Residue Replacements in a Minibinder Against a DUF2750 Domain-Containing Protein

The target was a DUF2750 domain-containing protein from Gammaproteobacteria, and the binder was a minibinder of 69 residues.

Target sequence: MATSNETRWELFVQEVAEHGLVWTIEKDGQFVTSNNRHGTKCFPWWSSRERVIAQINQVPAYTGYIQSGYEWRTFLDEWVPSLRQAKCLLGVNYSGKTNVGLDLPIDEVINAVKMARSNLG

Starting binder sequence: SEEREKEIERLIEKKAPRFLLKKAFEAEEESGSAEEGEDGIYIISLSKKEYEEVMREVVKEVIEELKKQ

Co-folded model of the target and the binder:
Amino acid sequence: MATSNETRWELFVQEVAEHGLVWTIEKDGQFVTSNNRHGTKCFPWWSSRERVIAQINQVPAYTGYIQSGYEWRTFLDEWVPSLRQAKCLLGVNYSGKTNVGLDLPIDEVINAVKMARSNLG
Amino acid sequence: SEEREKEIERLIEKKAPRFLLKKAFEAEEESGSAEEGEDGIYIISLSKKEYEEVMREVVKEVIEELKKQ
């Protein structure tokens, strides 16, 4: 069953809000980005460990990278400032061998997760 | 003490991404660190020397913050 961008987004927000973790890939000062069709840098994030591992296993450019999970608070405090300075979008739940997903403004993602977390408690 | 050492290590791991990412983006801007992408995927990286320099700065920052408490 093909995953729609709406489903991709809904699962990201739900899983991050419920588990308090967000995942990326990295390797000792090496980071991987992509560009959207306008040339804007997109930094990839996944809402579960299994999702990021799946991409490492099937996207050749990710070979050799390691999944890294961060608490939501750590993402906000330690990652977001640099991502904002670099004017990145967030690549949300990239999937499949073609590594497709949704590229969203940082604040849109943060606000949605914050709203979902407050609704849970 | 052992608890203080573990606290320092935790803070280093927590703070290191910010410093590393900032340096990696600065190096990309100066030209040579980002590889031309395959199908829109780009690697942004530090040299081993740059990585080690950043990690020394992270350690210094963590120690200085703990001293101010």

The structures and the changes in binding described here were all computed by a structure prediction model, and none was measured.

The first mutant carried E7K, which put a positive charge in place of a negative one near the start of the binder's first helix. The model had not settled on how the starting binder sat against the target, so no contact could be assigned to Glu7. The binder's predicted grip on the target was kept about as it was, and the starting design remained the incumbent. Lys7 made no lasting contact with the target, which would fit a position that matters little to the interface.

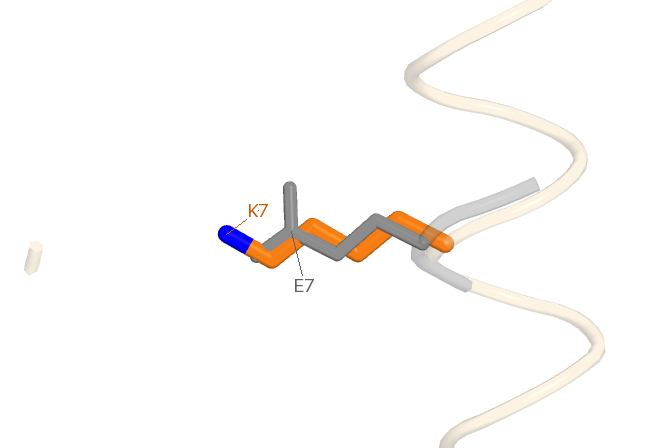
Close-up of E7K, with the old side chain in gray, the new one in orange and the target in blue; no target residue is near enough to be drawn. The close-ups each come from a single predicted structure, whose polar contacts are dashed; only those that persist from model to model count as bonds in the text.

The second mutant carried E13H, further along the same helix. Here too, the old residue's contacts were unknown, because the incumbent had no settled pose. E13H within the binding region was predicted to favor binding to the target strongly, and the mutant became the incumbent. The His13 side chain hydrogen-bonded to the backbone of the target's Gly69 and lay against the target's Tyr70. Histidine is both polar and aromatic, so it could plausibly serve both contacts at once.

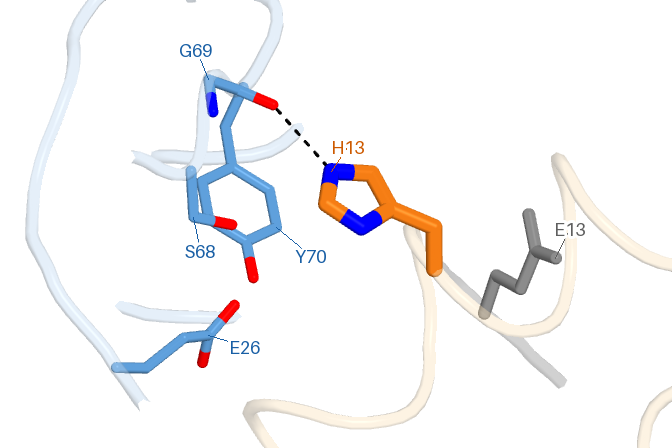
Close-up of E13H, with the target's Glu26, Ser68, Gly69 and Tyr70.

Next came Y51H, in the binder's second helix. In the incumbent, Tyr51 rested on Asp28 and Gly29, in a loop of the target. Scoring Y51H suggested poorer binding to the target, and the incumbent stood. His51 kept only a marginal touch on the same two residues, and the binder's Leu20 lost its contact with Gly29. Histidine is smaller and more polar than tyrosine, and probably covered this loop less well.

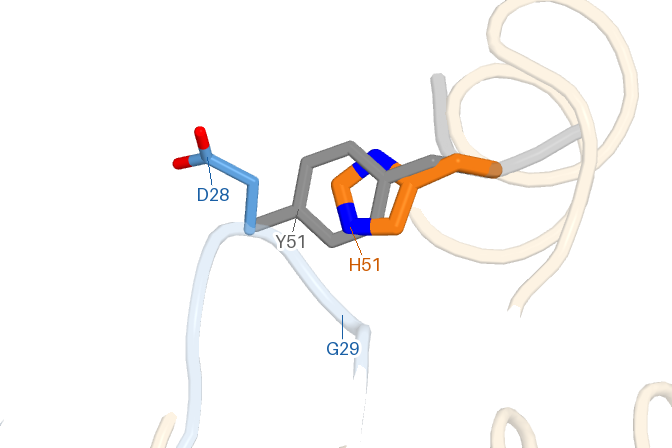
Close-up of Y51H, with the target's Asp28 and Gly29.

The following mutant combined L20I + Y42M + L46D. Leu20, in the first helix, lay against the target's Gly29 and Phe31. Tyr42, in the binder's strand, paired backbone to backbone with the target's Thr33 and covered Ser34 and Asn35. Leu46, in the loop after that strand, made slight contact with Gly29. With these three replacements the predicted grip was greatly loosened, and the incumbent was retained. The model no longer found a pose it could trust. Three side chains changed together, so the loss cannot be assigned to any one of them.

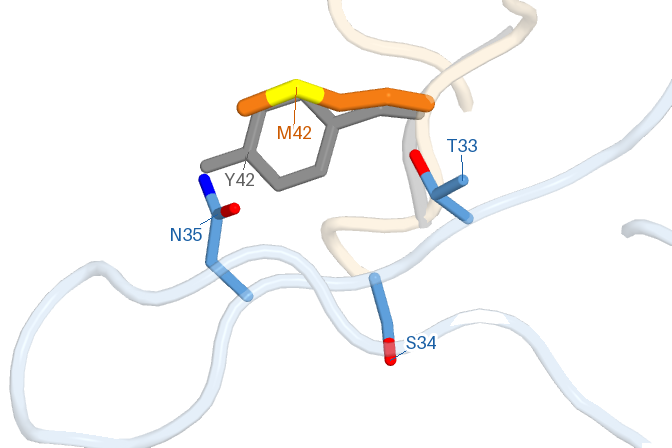
Close-up of Y42M, with the target's Thr33, Ser34 and Asn35.

The next replacement was P17L, in the first helix, one turn on from His13. Pro17 sat against two aromatic residues of the target, Tyr70 and Trp79. P17L was predicted to disfavor binding to the target strongly, so the incumbent was unchanged. No reliable pose survived. Leucine is also nonpolar, so loss of greasiness is an unlikely cause; the compact, rigid ring of proline may be what suited this spot.

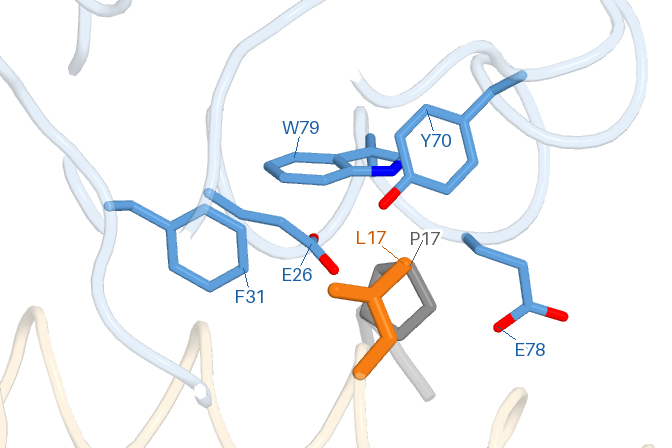
Close-up of P17L, with the target's Glu26, Phe31, Tyr70, Glu78 and Trp79.

I44L altered the binder's strand. Ile44 paired through its backbone with the target's Phe31, and its side chain lay against Thr33 and Lys41. Scoring I44L suggested better binding to the target, and this mutant replaced the incumbent. The backbone pairing remained, while the Leu44 side chain now rested on Phe31. Elsewhere, the binder's Phe25 gained Cys88 but lost Phe43, Ile41 gained Tyr62, and Leu20 lost Gly29. With contacts both won and lost, the reason for the gain was not clear.

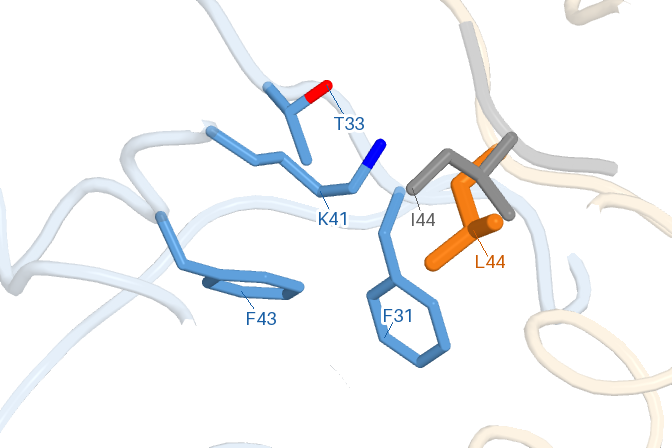
Close-up of I44L, with the target's Phe31, Thr33, Lys41 and Phe43.

A24V enlarged a small side chain in the first helix. Ala24 had no lasting contact with the target. The binder's predicted grip was tightened, and the mutant was carried forward as the incumbent. Val24 reached Phe31 of the target, Leu20 regained Gly29, Phe25 added Ser82, and Leu44 added Thr33. The extra nonpolar bulk beside an aromatic residue probably helped.

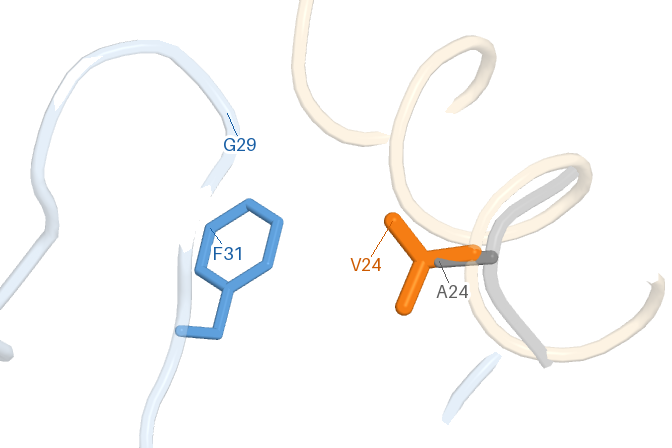
Close-up of A24V, with the target's Gly29 and Phe31.

I63L exchanged one nonpolar side chain for another in the second helix. Ile63 made no lasting contact with the target. The replacement was predicted to have a neutral influence on binding, and the incumbent stayed in place. Leu63 made no lasting contact either, which agrees with a position away from the interface.

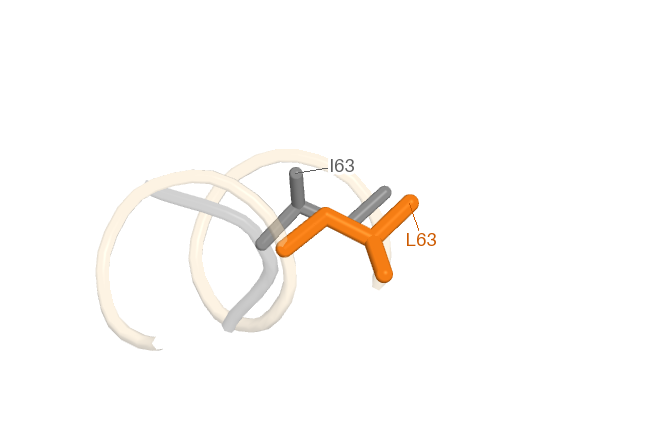
Close-up of I63L; no target residue is near enough to be drawn.

E28M removed a charge from the later part of the first helix, where Glu28 formed a salt bridge with the target's Lys41. Scoring E28M suggested poorer binding to the target, and the mutant was set aside. Met28 still lay against Lys41, but the binder's Phe25 lost its own contact with that lysine. Methionine is uncharged and cannot form a salt bridge, which is the likeliest cause.

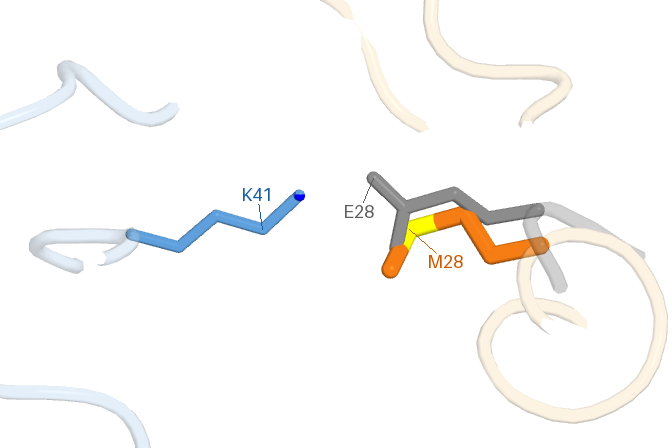
Close-up of E28M, with the target's Lys41.

Proline 17 was then replaced again, by P17H. In the incumbent it touched the target's Tyr70, Glu78 and Trp79. The predicted grip was greatly loosened, and the incumbent held. The model lost confidence in the pose altogether. Histidine also has a ring, but a more polar one, and it lacks proline's backbone constraint; either difference could matter.

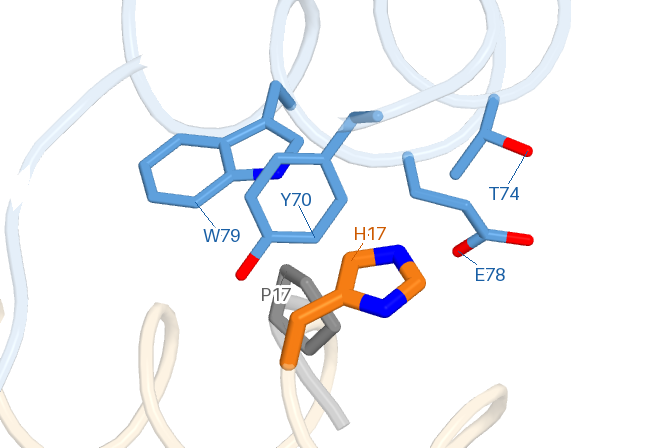
Close-up of P17H, with the target's Tyr70, Thr74, Glu78 and Trp79.

The next mutant combined E7K + S31E + D39E. Glu7 lay near the start of the first helix, Ser31 near its end, and Asp39 in the loop before the strand; none had a lasting contact with the target. Together they were predicted to have a neutral influence on binding, and the incumbent was kept. Lys7 and Glu31 stayed clear of the target, but Glu39 came to rest on its Asn36 and Arg37. Gly40 gained backbone pairing with Asn35, the backbone of Tyr42 gained a hydrogen bond to Thr33, and Ile43 took over from Ile41 in covering Val32. These added contacts brought no predicted gain, and the contacts do not show why.

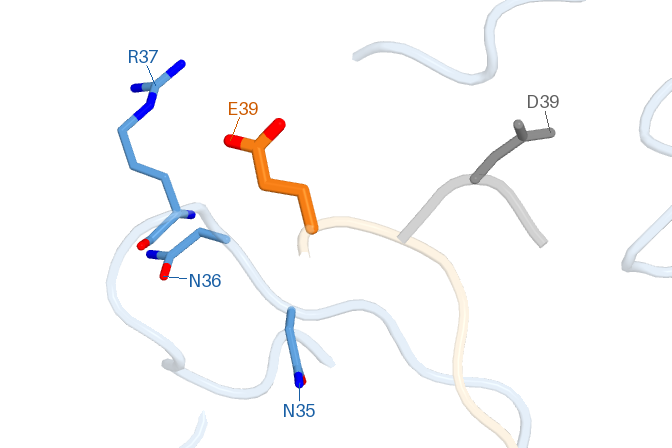
Close-up of D39E in the triple mutant, the old binder laid onto the new pose, with the target's Asn35, Asn36 and Arg37.

P17G removed the side chain at position 17 entirely, where proline touched Tyr70, Glu78 and Trp79 of the target. Scoring P17G suggested much poorer binding to the target, and the incumbent remained. Again there was no dependable pose. Glycine offers no side chain to cover the target's aromatic residues and is far more flexible than proline, so lost contact and lost rigidity are both plausible causes.

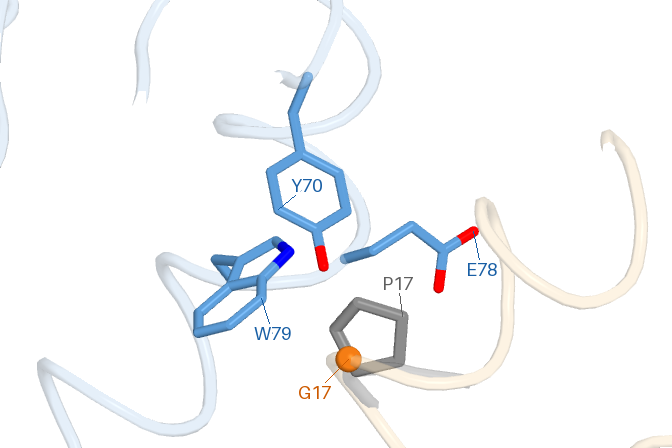
Close-up of P17G, with the target's Tyr70, Glu78 and Trp79.

H13F tested the histidine that hydrogen-bonded to the backbone of Gly69 and lay against Tyr70. The predicted grip was greatly loosened, and the incumbent was not displaced. Phe13 kept the contact with Tyr70 but lost the hydrogen bond. Phenylalanine is aromatic but has no polar group in its side chain, so the missing hydrogen bond probably accounted for much of the loss.

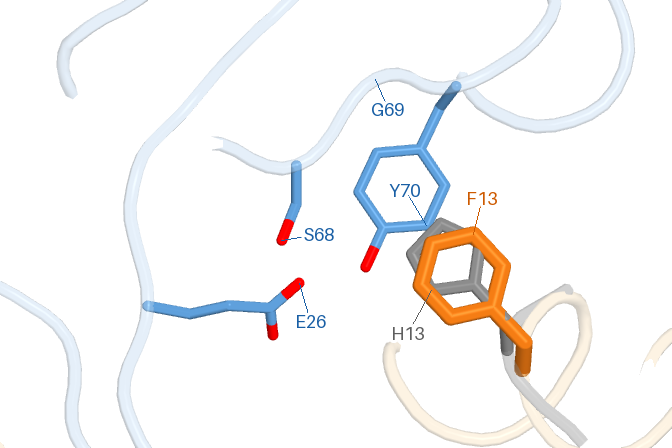
Close-up of H13F, with the target's Glu26, Ser68, Gly69 and Tyr70.

A further mutant combined L21V + E28K + Y42W. Leu21, in the first helix, lay among the target's Phe31, Phe43, Trp79 and Ser82. Glu28 held its salt bridge with Lys41, and Tyr42 paired through its backbone with Thr33 while covering Asn35. The combination was predicted to disfavor binding strongly, and the incumbent was preserved. Val21 lost Phe43, Lys28 had no lasting contact, and Trp42 kept both contacts of the tyrosine. Phe25 also lost Ser82 and Leu83. New contacts, a salt bridge from Lys15 to Glu78 and a hydrogen bond from the backbone of Arg18 to Ser82, did not make up for this. Placing a positive charge near Lys41 was probably unfavorable, but the three effects cannot be separated.

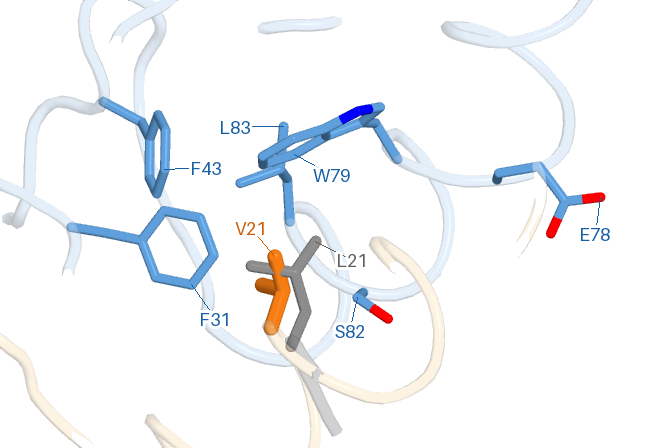
Close-up of L21V, with the target's Phe31, Phe43, Glu78, Trp79, Ser82 and Leu83.

E26K + A27L + D39E came next. Glu26 and Ala27 of the binder sat in the first helix and Asp39 in the loop before the strand, all without lasting contact with the target. Scoring the three together suggested better binding to the target, and this mutant became the incumbent. Lys26 and Leu27 still made no lasting contact. Glu39 rested on Asn36 and Arg37, Gly40 paired with Asn35, and Ile43 covered Val32 and Tyr65, while Ile41 gave up Val32. Much the same contacts had formed around Glu39 in the earlier triple mutant without a predicted gain, so they do not explain this one, and no single replacement can be credited.

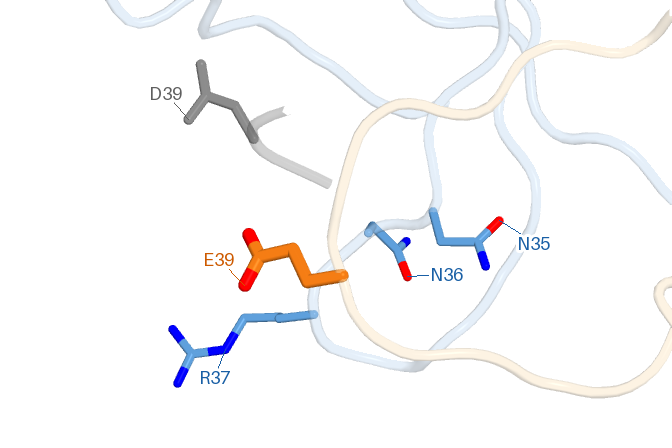
Close-up of D39E in this second combination, the old binder laid onto the new pose, with the target's Asn35, Asn36 and Arg37.

I41E placed a charge in the binder's strand, where Ile41 lay against the target's Ala61. The predicted grip was greatly loosened, and the incumbent stayed. Glu41 touched both Val32 and Ala61, but Ile43 lost Val32 and Tyr65. A charged side chain is poorly matched to nonpolar valine and alanine, which probably explains the loss.

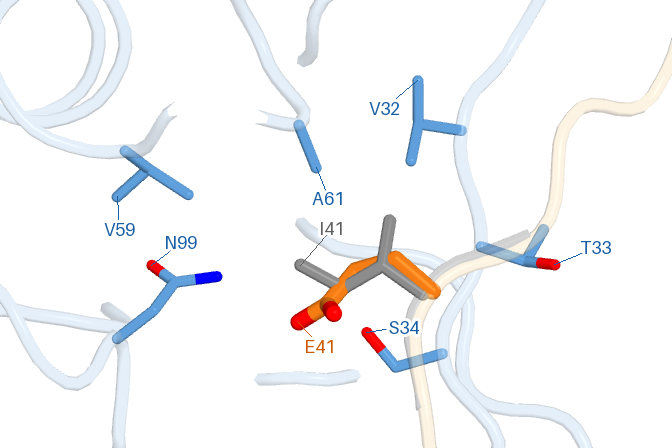
Close-up of I41E, with the target's Val32, Thr33, Ser34, Val59, Ala61 and Asn99.

E28D shortened the side chain that bridged to the target's Lys41 while keeping its charge. It was predicted to have a neutral influence on binding, so the incumbent was left as it was. Asp28 kept the salt bridge. Hydrogen bonds were gained from the backbone of Tyr42 to Thr33 and between the backbones of Leu46 and Gly29, while Leu20 lost Gly29 and Phe25 lost Lys41. The preserved charge is the simplest reason that little changed.

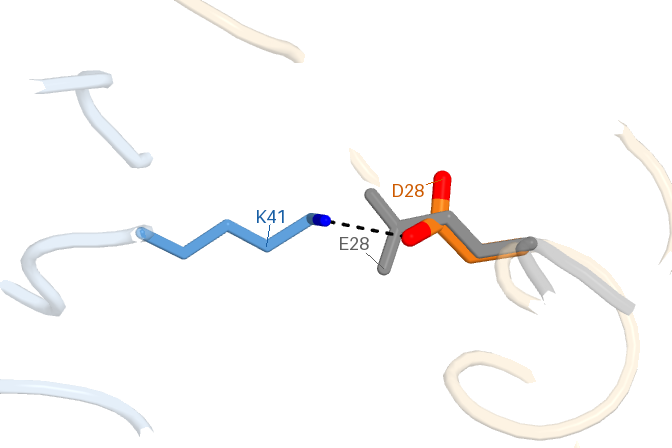
Close-up of E28D, with the target's Lys41.

F25S cut back a large aromatic side chain in the first helix. Phe25 touched the target's Lys41, Ser82, Leu83, Ala86 and Cys88. Scoring F25S suggested much poorer binding to the target, and the incumbent was not replaced. The model found no pose it could rely on. Serine is small and polar, and could hardly fill the space of a phenylalanine among so many neighbors.

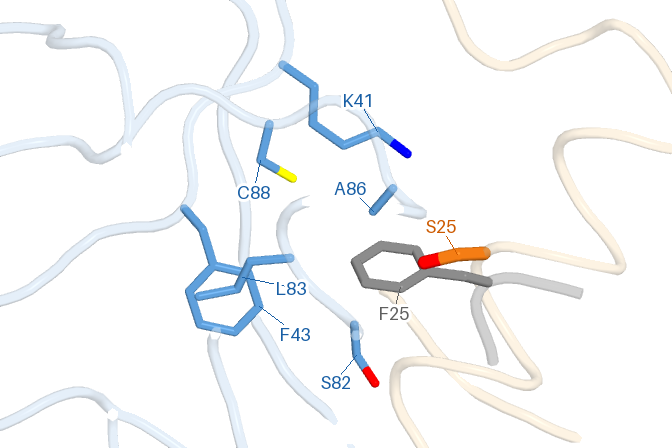
Close-up of F25S, with the target's Lys41, Phe43, Ser82, Leu83, Ala86 and Cys88.

The best design overall was therefore the mutant that introduced E26K + A27L + D39E, which also carried E13H, I44L and A24V from earlier rounds. Its predicted binding was far better than that of the starting design, and its modelled pose was confident.

Final binder sequence: SEEREKEIERLIHKKAPRFLLKKVFKLEEESGSAEEGEEGIYILSLSKKEYEEVMREVVKEVIEELKKQ

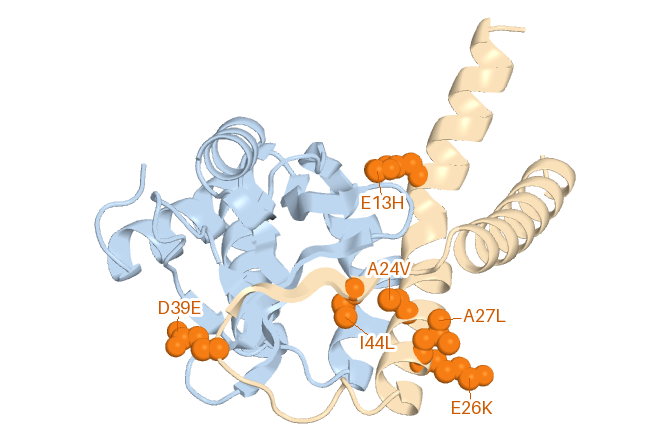
The whole final complex, with the target in pale blue, the binder in pale orange and the side chains that differ from the start as orange spheres.

Taken together, the predictions favor a binder that meets this target with one helix and one strand. On the helix, position 13 wants a side chain that is both aromatic and able to hydrogen-bond: histidine far outdid both glutamate and phenylalanine. Position 17 wants proline against Tyr70, Glu78 and Trp79, since leucine, histidine and glycine all failed badly there. Position 25 wants a large aromatic residue, and serine should be avoided. Position 28 wants a negative charge facing Lys41; aspartate served about as well as glutamate, methionine was worse, and lysine appeared only in a combination that did badly. At position 24, valine was preferred to alanine, although its contact with Phe31 was not a lasting one in the final model.

On the strand, backbone pairing with the target's Phe31, Thr33 and Asn35 should be preserved. Position 41 wants a nonpolar side chain rather than a charge, and position 44 favored leucine over isoleucine. In the second helix, tyrosine at position 51 covered Asp28 and Gly29 better than histidine did.

Some points remain open. Leu20, Leu21, Tyr42 and Leu46 were changed only in combinations, so keeping them is prudent rather than proven. The benefit that came with E26K + A27L + D39E has no assigned source. Arg18, modelled in a salt bridge with Glu78, was never replaced. Position 63 tolerated a similar nonpolar residue, and position 7 tolerated a reversed charge, so neither seems a promising place to seek stronger predicted binding.